Biochemist: The target is acyl carrier protein from Pseudomonadota.
Target sequence: MSDTPIRDTVLRALGEAVPDADVGHLDPDRRLRDQLDYFDSIDFLNFVEGLHKAFNLDIPERDYPQLATLAGCIDYLQTRLAAR
Starting antibody Fv, VH then VL: VH: QVQLVQSGAEVKKPGASVKVSCKASGYTFTRGLLHWVRQAPGQGLEWMGWIRPRNGETNFAQIFQGRVTLTRDTSISTAYMDLNRLKSDDTAVYYCARPGESKDISVFFALDVWGAGTTVTVSS VL: DIQMTQSPSSLSASVGDRVTITCQASQDIVSWLNWYQQQPGKAPKLLIYDADKLVTGVPSRFSGSGSGTDFTFTISSLQPEDIGTYYCQQGPRTLTFGGGTKLEIK

A model of the two together, with the target as the first chain:
């Protein structure tokens, strides 16, 4: 339950960046772009901007590889939020 | 096997237009961007723009705005680049290219697969 | 727009030489820089992405380094098949290529 607000916020940001996405059935350990019918680099950049706004957190480009899976997104955000 | 197959060479007069095609195979055409890059004889690579095949959204380099139209037909996995009001300095090889698909997401922003190019010659 | 200044514009070297090419960005791009090889008459080929990551199948004599604004591409021991023009490139939303470096074999 402690991860539910972060997970829910990530899924909402993803659904806004990719409007046709079924975010309810993602495997947290598979790559996001392998599970979505559509997920290009612009969708990814829009997703990151959604995370930036939702968490008030600057996400530098060098950290983007950590955001390839749902589990990776959650772990990254947990670490970054704990450090501030 | 991922491939981008481009239409054949074109010879045009100044003032005409040209349409170059790029047919994708070996991947889902609507999953990623398709970029267009040109190269004049003896010159460097010049990015022209991209299209999102999923919805037709485009973005262009500023110098090409107003002369270039990018379109696609998802039923045949084909993208098109139209360049109008051709001038002699539009003589170039025109490439289509797409981003990488590797596990490392940073390759998203590199052009991994390229078409062989389409030579467009503009002369009177 | 970010400007990419690549140097030298051309160079001539012997087989076995170490070759170094530089690329400078007009502002901090962290490590989001790619290197391409274009052999005569062929389409460009991606060699290195994210400054220092070698594409699978590219020979290990090719390497990249740098971060921020200054980036370096190196061929540790030049081979005859390395003739061509090399380009750096940056940008996730819009792309900018360097001017290219034409490499010739003496």
């Amino acid at each position: 339950m402690s991860d539910t607000p972060i997970r829910d916020t990530v899924l909402r940001a993803l659904g806004e960046a990719v409007p046709d996405a079924d975010v309810g059935h993602l495997d947290p350990d598979r790559r996001l772009r392998d599970q979505l019918d559509y997920f290009d680099s612009i969708d990814f950049l829009n997703f990151v901007e959604g995370l930036h706004k939702a968490f008030n957190l600057d996400i530098p480009e060098r950290d983007y590889p950590q955001l390839a899976t749902l589990a990776g997104c959650i772990d990254y955000l947990q670490t970054r939020l704990a450090a501030r | 096997q991922v491939q981008l197959v481009q239409s054949g060479a074109e010879v045009k007069k100044p003032g005409a237009s040209v349409k170059v095609s790029c047919k994708a195979s070996g991947y889902t055409f609507t999953r990623g961007l398709l970029h267009w890059v040109r190269q004049a004889p003896g010159q460097g690579l010049e990015w022209m723009g991209w299209i999102r095949p999923r919805n037709g959204e485009t973005n262009f380099a500023q110098i090409f705005q107003g002369r270039v139209t990018l379109t696609r037909d998802t039923s045949i996995s084909t993208a098109y680049m139209d360049l109008n009001r051709l001038k002699s300095d539009d003589t170039a090889v025109y490439y289509c290219a797409r981003p990488g698909e590797s596990k490392d997401i940073s390759v998203f922003f590199a052009l991994d697969v390229w078409g062989a190019g389409t030579t467009v010659t503009v002369s009177s | 727009d970010i400007q990419m200044t690549q140097s030298p514009s051309s160079l001539s070297a012997s087989v076995g030489d170490r070759v170094t090419i530089t690329c400078q960005a007009s502002q901090d791009i962290v490590s989001w820089l790619n290197w391409y090889q274009q052999q005569p008459g062929k389409a460009p080929k991606l060699l290195i992405y994210d400054a220092d990551k070698l594409v699978t199948g590219v020979p290990s004599r090719f390497s990249g380094s740098g971060s921020g604004t200054d980036f370096t591409f190196t061929i540790s021991s030049l081979q005859p098949e390395d003739i061509g023009t090399y380009y750096c490139q940056q940008g996730p939303r819009t792309l900018t290529f360097g001017g290219g470096t034409k490499l010739e074999i003496k």
Every structure and every binding outcome discussed here is calculated, not measured. Residue numbers run sequentially along each chain. The first design changes one residue in CDR-H3, VH F109->W. What does a larger aromatic do there?

Structural biologist: Computed binding stays about where it was, so the starting Fv remains the reference. VH F109 rests against S41 and L45 on a target helix, and W109 rests against the same two residues. Both side chains are aromatic and largely nonpolar, which probably explains why the swap is close to neutral in this setting.

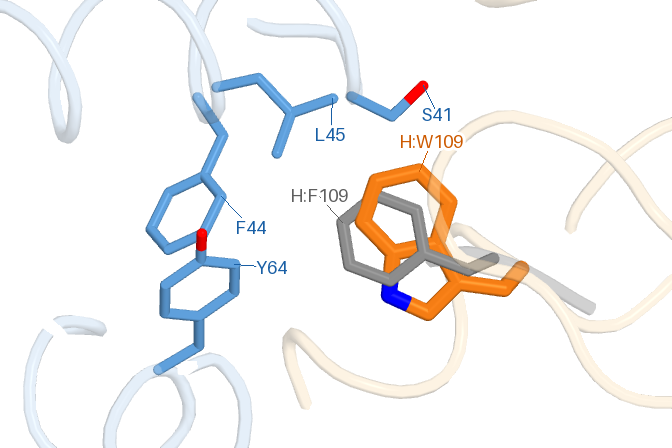
Close-up of VH F109->W, with the old side chain in gray, the new one in orange and target residues S41, F44, L45 and Y64 in blue. Each close-up shows one of several predicted models, with close polar atoms joined by dashes; the description keeps to bonds found in a majority of the models.

Biochemist: Next, two VH changes together: T30->L in CDR-H1 and W50->A in CDR-H2. How does the pair fare?

Structural biologist: Computed binding goes down, and neither change is kept. In the reference, VH T30 touches Y38 in a target loop, while VH W50 covers I42 on a helix. The model offers no reliable pose for the double variant, so its new contacts can't be read. Shrinking tryptophan to alanine removes a lot of nonpolar surface, which may contribute, but this design can't divide the loss between the two positions.

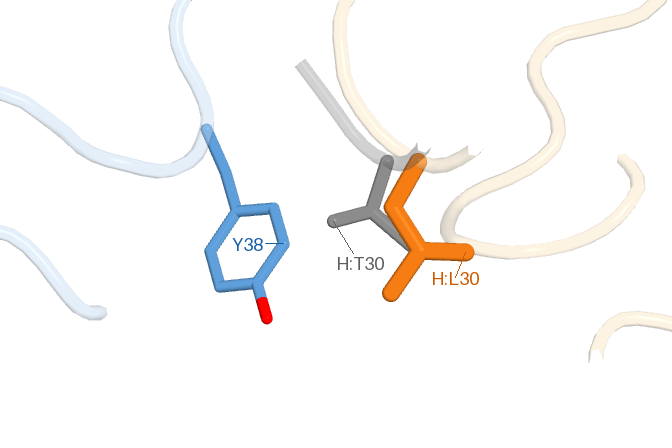
Close-up of VH T30->L, with target residue Y38.

Biochemist: Back to VH 109, this time with F109->P. Does the position accept a small, non-aromatic ring?

Structural biologist: This one is expected to reduce affinity, and the reference keeps F109. The phenylalanine's contacts are again S41 and L45. No trustworthy pose comes out for P109, so what replaces them is unknown. A likely reason is that proline is smaller and lacks the aromatic face that phenylalanine and tryptophan share.

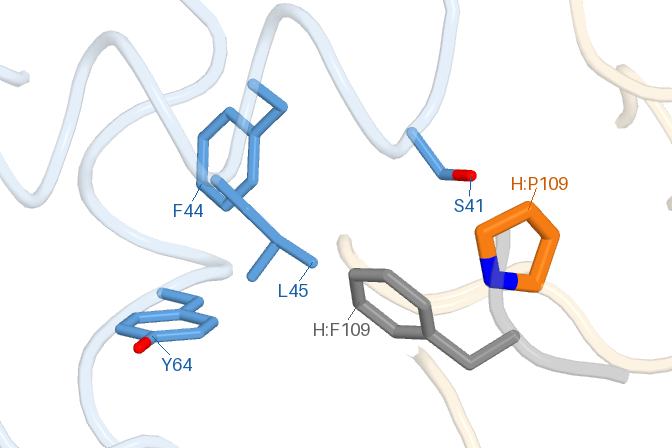
Close-up of VH F109->P, the variant laid onto the earlier design's pose, with target residues S41, F44, L45 and Y64.

Biochemist: The next design alters two neighbors in CDR-H1, VH T30->I/R31->D. What happens when R31 turns from basic to acidic and T30 becomes nonpolar?

Structural biologist: Down again in computed binding, so both original residues stay. VH T30 touches Y38, and the side chain of VH R31 hydrogen-bonds to the backbone of R33 on the target. The variant has no dependable pose. Aspartate is shorter than arginine and can't donate the same hydrogen bonds, a plausible cost, but the two changes were made together and their shares are unknown.

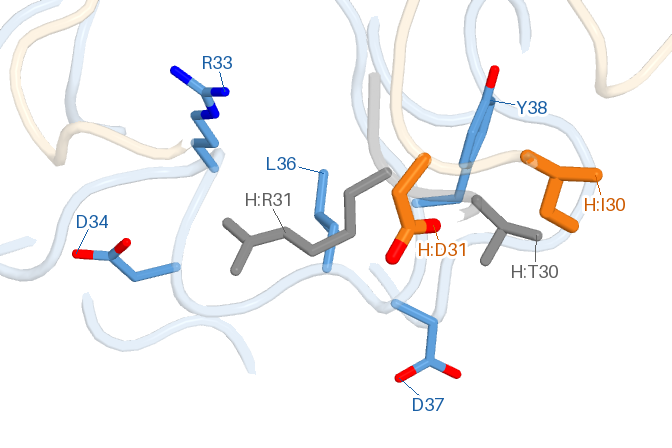
Close-up of VH R31->D and T30->I, with target residues R33, D34, L36, D37 and Y38.

Biochemist: What about VH W50->N alone, putting a small polar residue in CDR-H2?

Structural biologist: It is expected to reduce affinity, and W50 is retained. The tryptophan lies against I42, a nonpolar target residue. N50 gives no pose worth interpreting, but asparagine is smaller and polar, so it is probably a poor partner for isoleucine. This design tests position 50 by itself, which the earlier W50->A pairing did not.

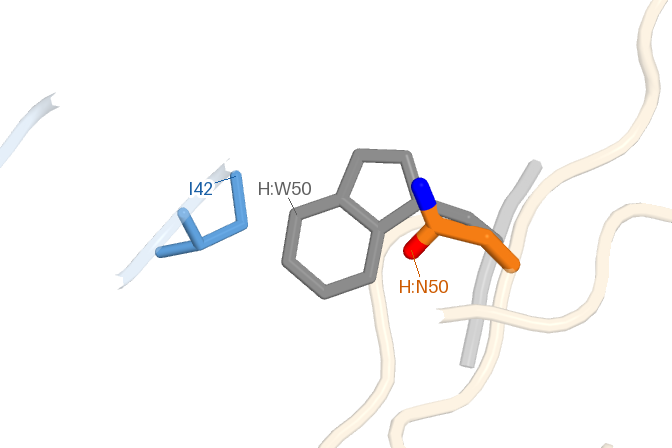
Close-up of VH W50->N, with target residue I42.

Biochemist: Now a change in each chain: VH S106->N in CDR-H3 and VL I29->D in CDR-L1. Is either residue at the interface?

Structural biologist: Computed binding goes up, and both changes enter the reference. Before the change, neither residue holds a steady contact with the target. Afterward VH N106 just grazes P65, VL D29 still touches nothing, and the neighboring VL V30 loses its contact with R62. Those contacts don't account for the gain, and nothing here shows which change brings it.

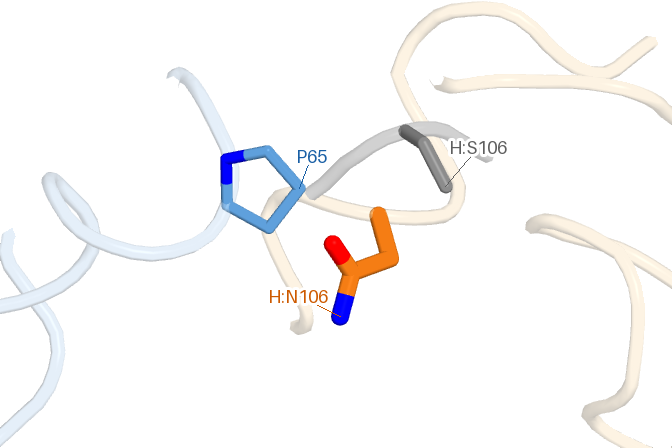
Close-up of VH S106->N, with target residue P65.

Biochemist: On that updated reference, VL P92->L alters CDR-L3. What does leucine do in proline's place?

Structural biologist: Leucine here is expected to enhance affinity, and L92 joins the reference. VL P92 already sits against L45 of the target; L92 keeps that contact and adds one with E61. Elsewhere, the backbone of VH K103 gains a hydrogen bond to R31 on the target. The likeliest reason is that leucine's larger nonpolar side chain covers more of this surface.

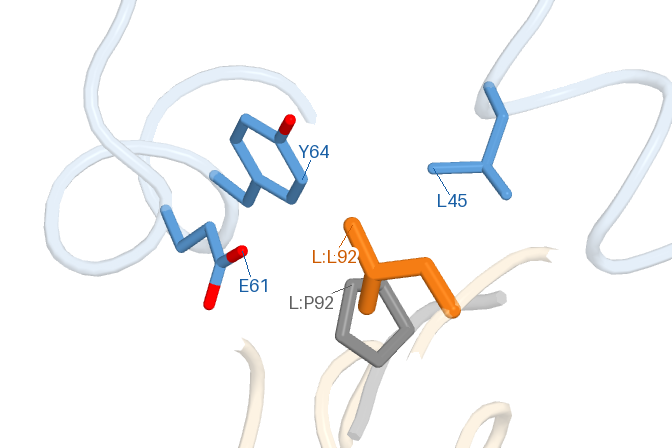
Close-up of VL P92->L, with target residues L45, E61 and Y64.

Biochemist: Another two-chain design follows: VH F108->P in CDR-H3 with VL L92->I, which swaps the new leucine for its branched isomer. What is the result?

Structural biologist: Computed binding drops, so F108 and L92 both stay. VH F108 contacts R33, D40, S41 and F44. P108 keeps only R33 among these as a packing partner, though its backbone now hydrogen-bonds to S41. VL I92 still meets L45 but exchanges E61 for Y64. The loss of aromatic surface at 108 is a reasonable suspect, but the pairing leaves the isoleucine's part unresolved.

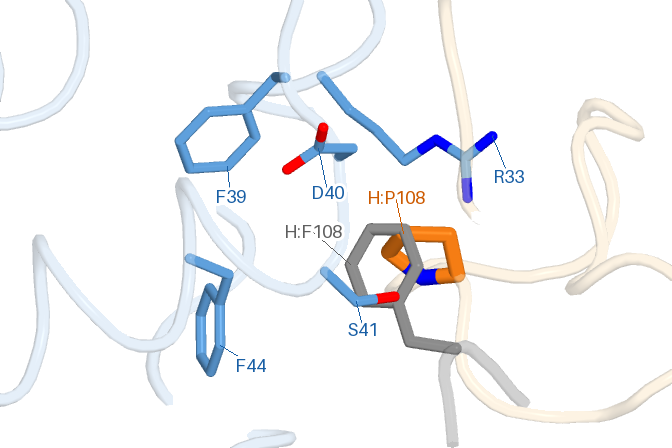
Close-up of VH F108->P, with target residues R33, F39, D40, S41 and F44.

Biochemist: VH R52->D reverses a charge in CDR-H2. How does the target respond to an acid there?

Structural biologist: Unfavorably: computed binding goes down and R52 is kept. The arginine forms salt bridges with D40 and D43 and also lies against I42. D52 instead places a negative charge near D40. VH R54 picks up a salt bridge with D40, but that evidently doesn't make up the difference. Charge is the simplest explanation, since this part of the target is acidic.

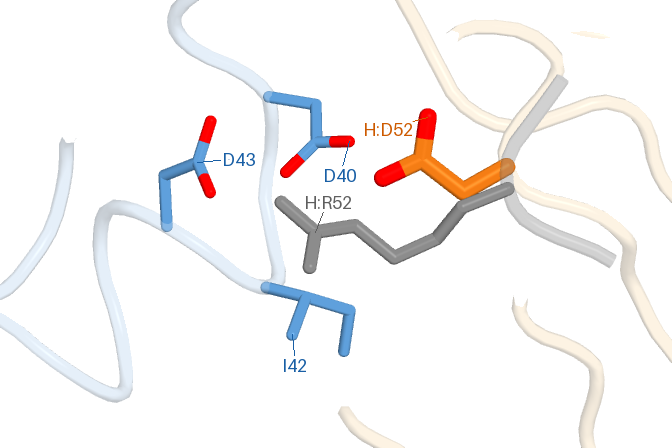
Close-up of VH R52->D, with target residues D40, I42 and D43.

Biochemist: In CDR-L1, VL V30->A trims a nonpolar side chain. Does its size matter?

Structural biologist: Apparently not much, as computed binding is practically unchanged and the reference keeps V30. That valine has no steady target contact in the current reference, and A30 makes only a faint one with E61. Nearby, VL S31 loses a hydrogen bond to E61, while VH F108 gains contact with F39. A residue with so little contact to lose would be expected to tolerate trimming.

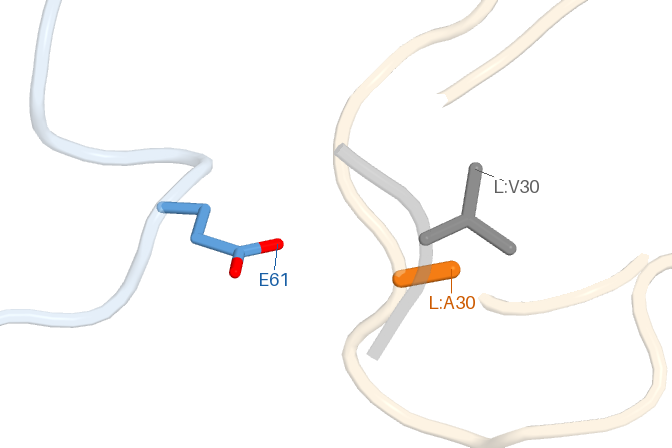
Close-up of VL V30->A, the old binder laid onto the new pose, with target residue E61.

Biochemist: The neighboring residue is next, VL S31->E, which brings a negative charge into CDR-L1. What does that do?

Structural biologist: Computed binding rises by a large margin, and E31 is carried forward. The local picture would not suggest it: S31 hydrogen-bonds to E61, whereas E31 gives up that bond and sits near a like charge. Over on VH, the T30 side chain gains a hydrogen bond to the backbone of D37, and R31 gains one to the backbone of D34. Those may help, but other contacts are lost, including L92 with E61, so the size of the gain remains unexplained.

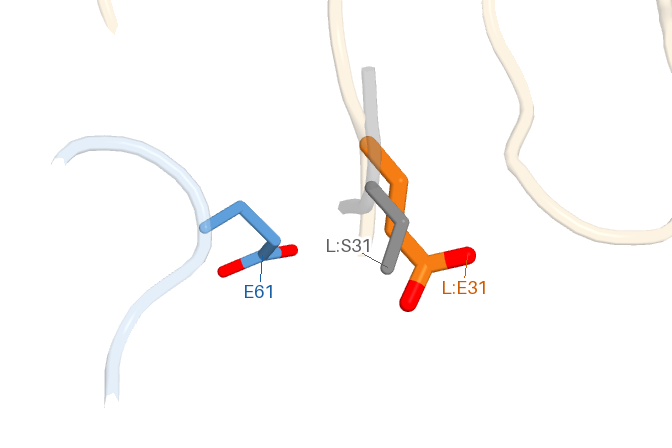
Close-up of VL S31->E, with target residue E61.

Biochemist: With E31 in the reference, the next design combines VH L33->I in CDR-H1 and R52->L in CDR-H2. Can nonpolar residues serve at both places?

Structural biologist: Not according to the model: computed binding falls sharply, and neither change is kept. L33 touches D40 and I42, while I33 reaches only I42. L52 still lies against D40 and I42 but can't form the salt bridges that R52 makes with D40 and D43. Losing that positive charge is a probable cause, in line with R52->D, though the share owed to I33 can't be separated.

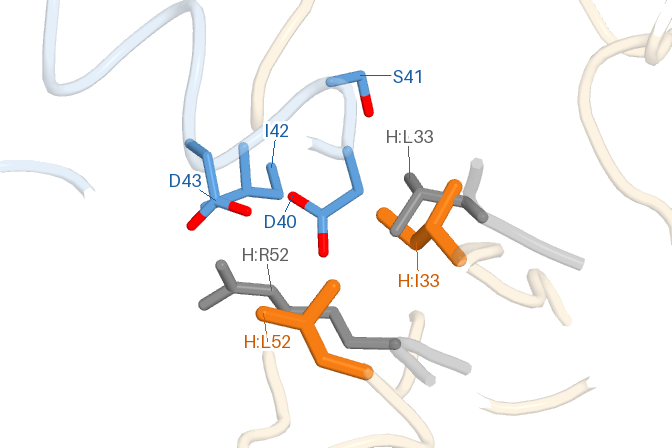
Close-up of VH R52->L and L33->I, with target residues D40, S41, I42 and D43.

Biochemist: Then VH L33->D, on its own. Could an acid at that position find polar partners?

Structural biologist: It finds some, yet the change is expected to reduce affinity, and L33 stays. D33 hydrogen-bonds to S41, both side chain and backbone. In exchange, the leucine's contacts with D40 and I42 go, and the new acid sits close to D40. Like charge and lost nonpolar contact probably outweigh the added hydrogen bonds.

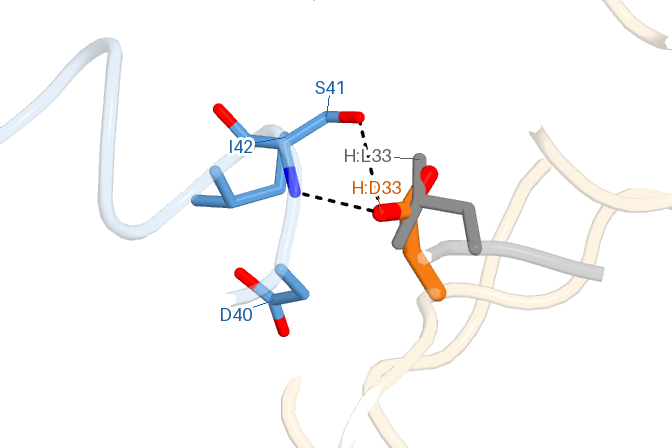
Close-up of VH L33->D, with target residues D40, S41 and I42.

Biochemist: VL W32->R, in CDR-L1, faces E61. Does a positive charge suit that spot better than an aromatic?

Structural biologist: Computed binding drops steeply, so W32 remains. The local contacts don't predict this: W32 lies against E61 and P65, and R32 still touches both while adding hydrogen bonds to E61. On VH, however, T30 and R31 lose their hydrogen bonds to the backbones of D37 and D34. Tryptophan's broad aromatic surface may be what arginine can't replace here, but that is only an inference.

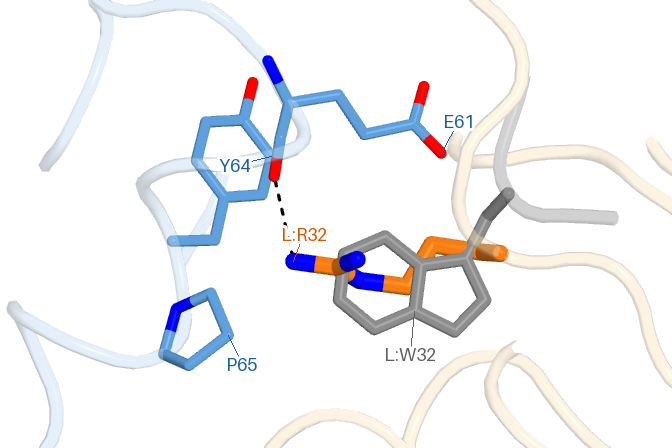
Close-up of VL W32->R, with target residues E61, Y64 and P65.

Biochemist: VH F109->W returns, now on the updated reference. Does the altered background change the answer?

Structural biologist: It does. The same change that was neutral on the starting Fv now lowers computed binding greatly, and F109 stays. In this reference F109 touches S41, F44, L45 and Y64; W109 keeps only S41 and F44. The VH T30 and R31 hydrogen bonds to the backbones of D37 and D34 vanish too. Tryptophan's extra size may no longer be accommodated now that phenylalanine is more fully engaged.

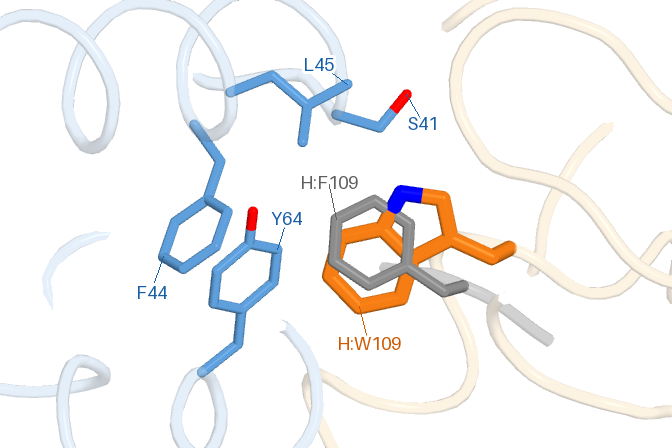
Close-up of VH F109->W, with target residues S41, F44, L45 and Y64.

Biochemist: Which design stands as the best overall, then?

Structural biologist: The one carrying VH S106->N with VL I29->D, P92->L and S31->E. Its computed binding is far above that of the starting Fv, and its predicted interface is confident.
Final Fv, VH then VL: VH: QVQLVQSGAEVKKPGASVKVSCKASGYTFTRGLLHWVRQAPGQGLEWMGWIRPRNGETNFAQIFQGRVTLTRDTSISTAYMDLNRLKSDDTAVYYCARPGESKDINVFFALDVWGAGTTVTVSS VL: DIQMTQSPSSLSASVGDRVTITCQASQDDVEWLNWYQQQPGKAPKLLIYDADKLVTGVPSRFSGSGSGTDFTFTISSLQPEDIGTYYCQQGLRTLTFGGGTKLEIK

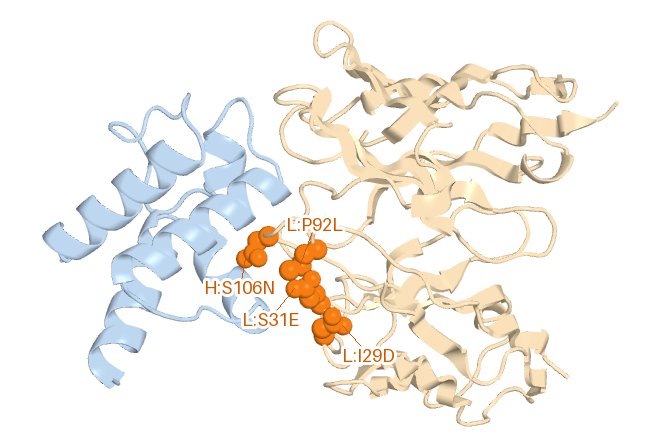
The whole final complex, target in pale blue and binder in pale orange, with the side chains that differ from the start shown as orange spheres.

Biochemist: What does this target want from a binder?

Structural biologist: On VH, the predictions favor nonpolar side chains facing I42: tryptophan at 50, where asparagine alone does worse, and leucine at 33, where aspartate does worse. They favor arginine at 52, opposite D40 and D43; aspartate costs binding there, and leucine does so in a pair. Phenylalanine suits 109, against S41, F44, L45 and Y64. Proline is unfavorable, and tryptophan's effect depends on the background. Phenylalanine at 108 also looks valuable, though it was tested only alongside another change, as were T30 and R31.

Biochemist: And on VL?

Structural biologist: Tryptophan at 32, against E61 and P65, and leucine at 92, against L45, are favored. Position 30 tolerates alanine. Glutamate at 31 brings a large predicted gain that its contacts don't explain, and the gain from VH N106 with VL D29 can't be assigned to either.

Biochemist: So what should a designer avoid?

Structural biologist: The predictions advise against acids near D40, and against small or polar replacements for the side chains covering I42. Like charge isn't a universal veto, though, since E31 sits near E61 in the best design. It is also worth retesting a change once the background shifts, as F109->W shows.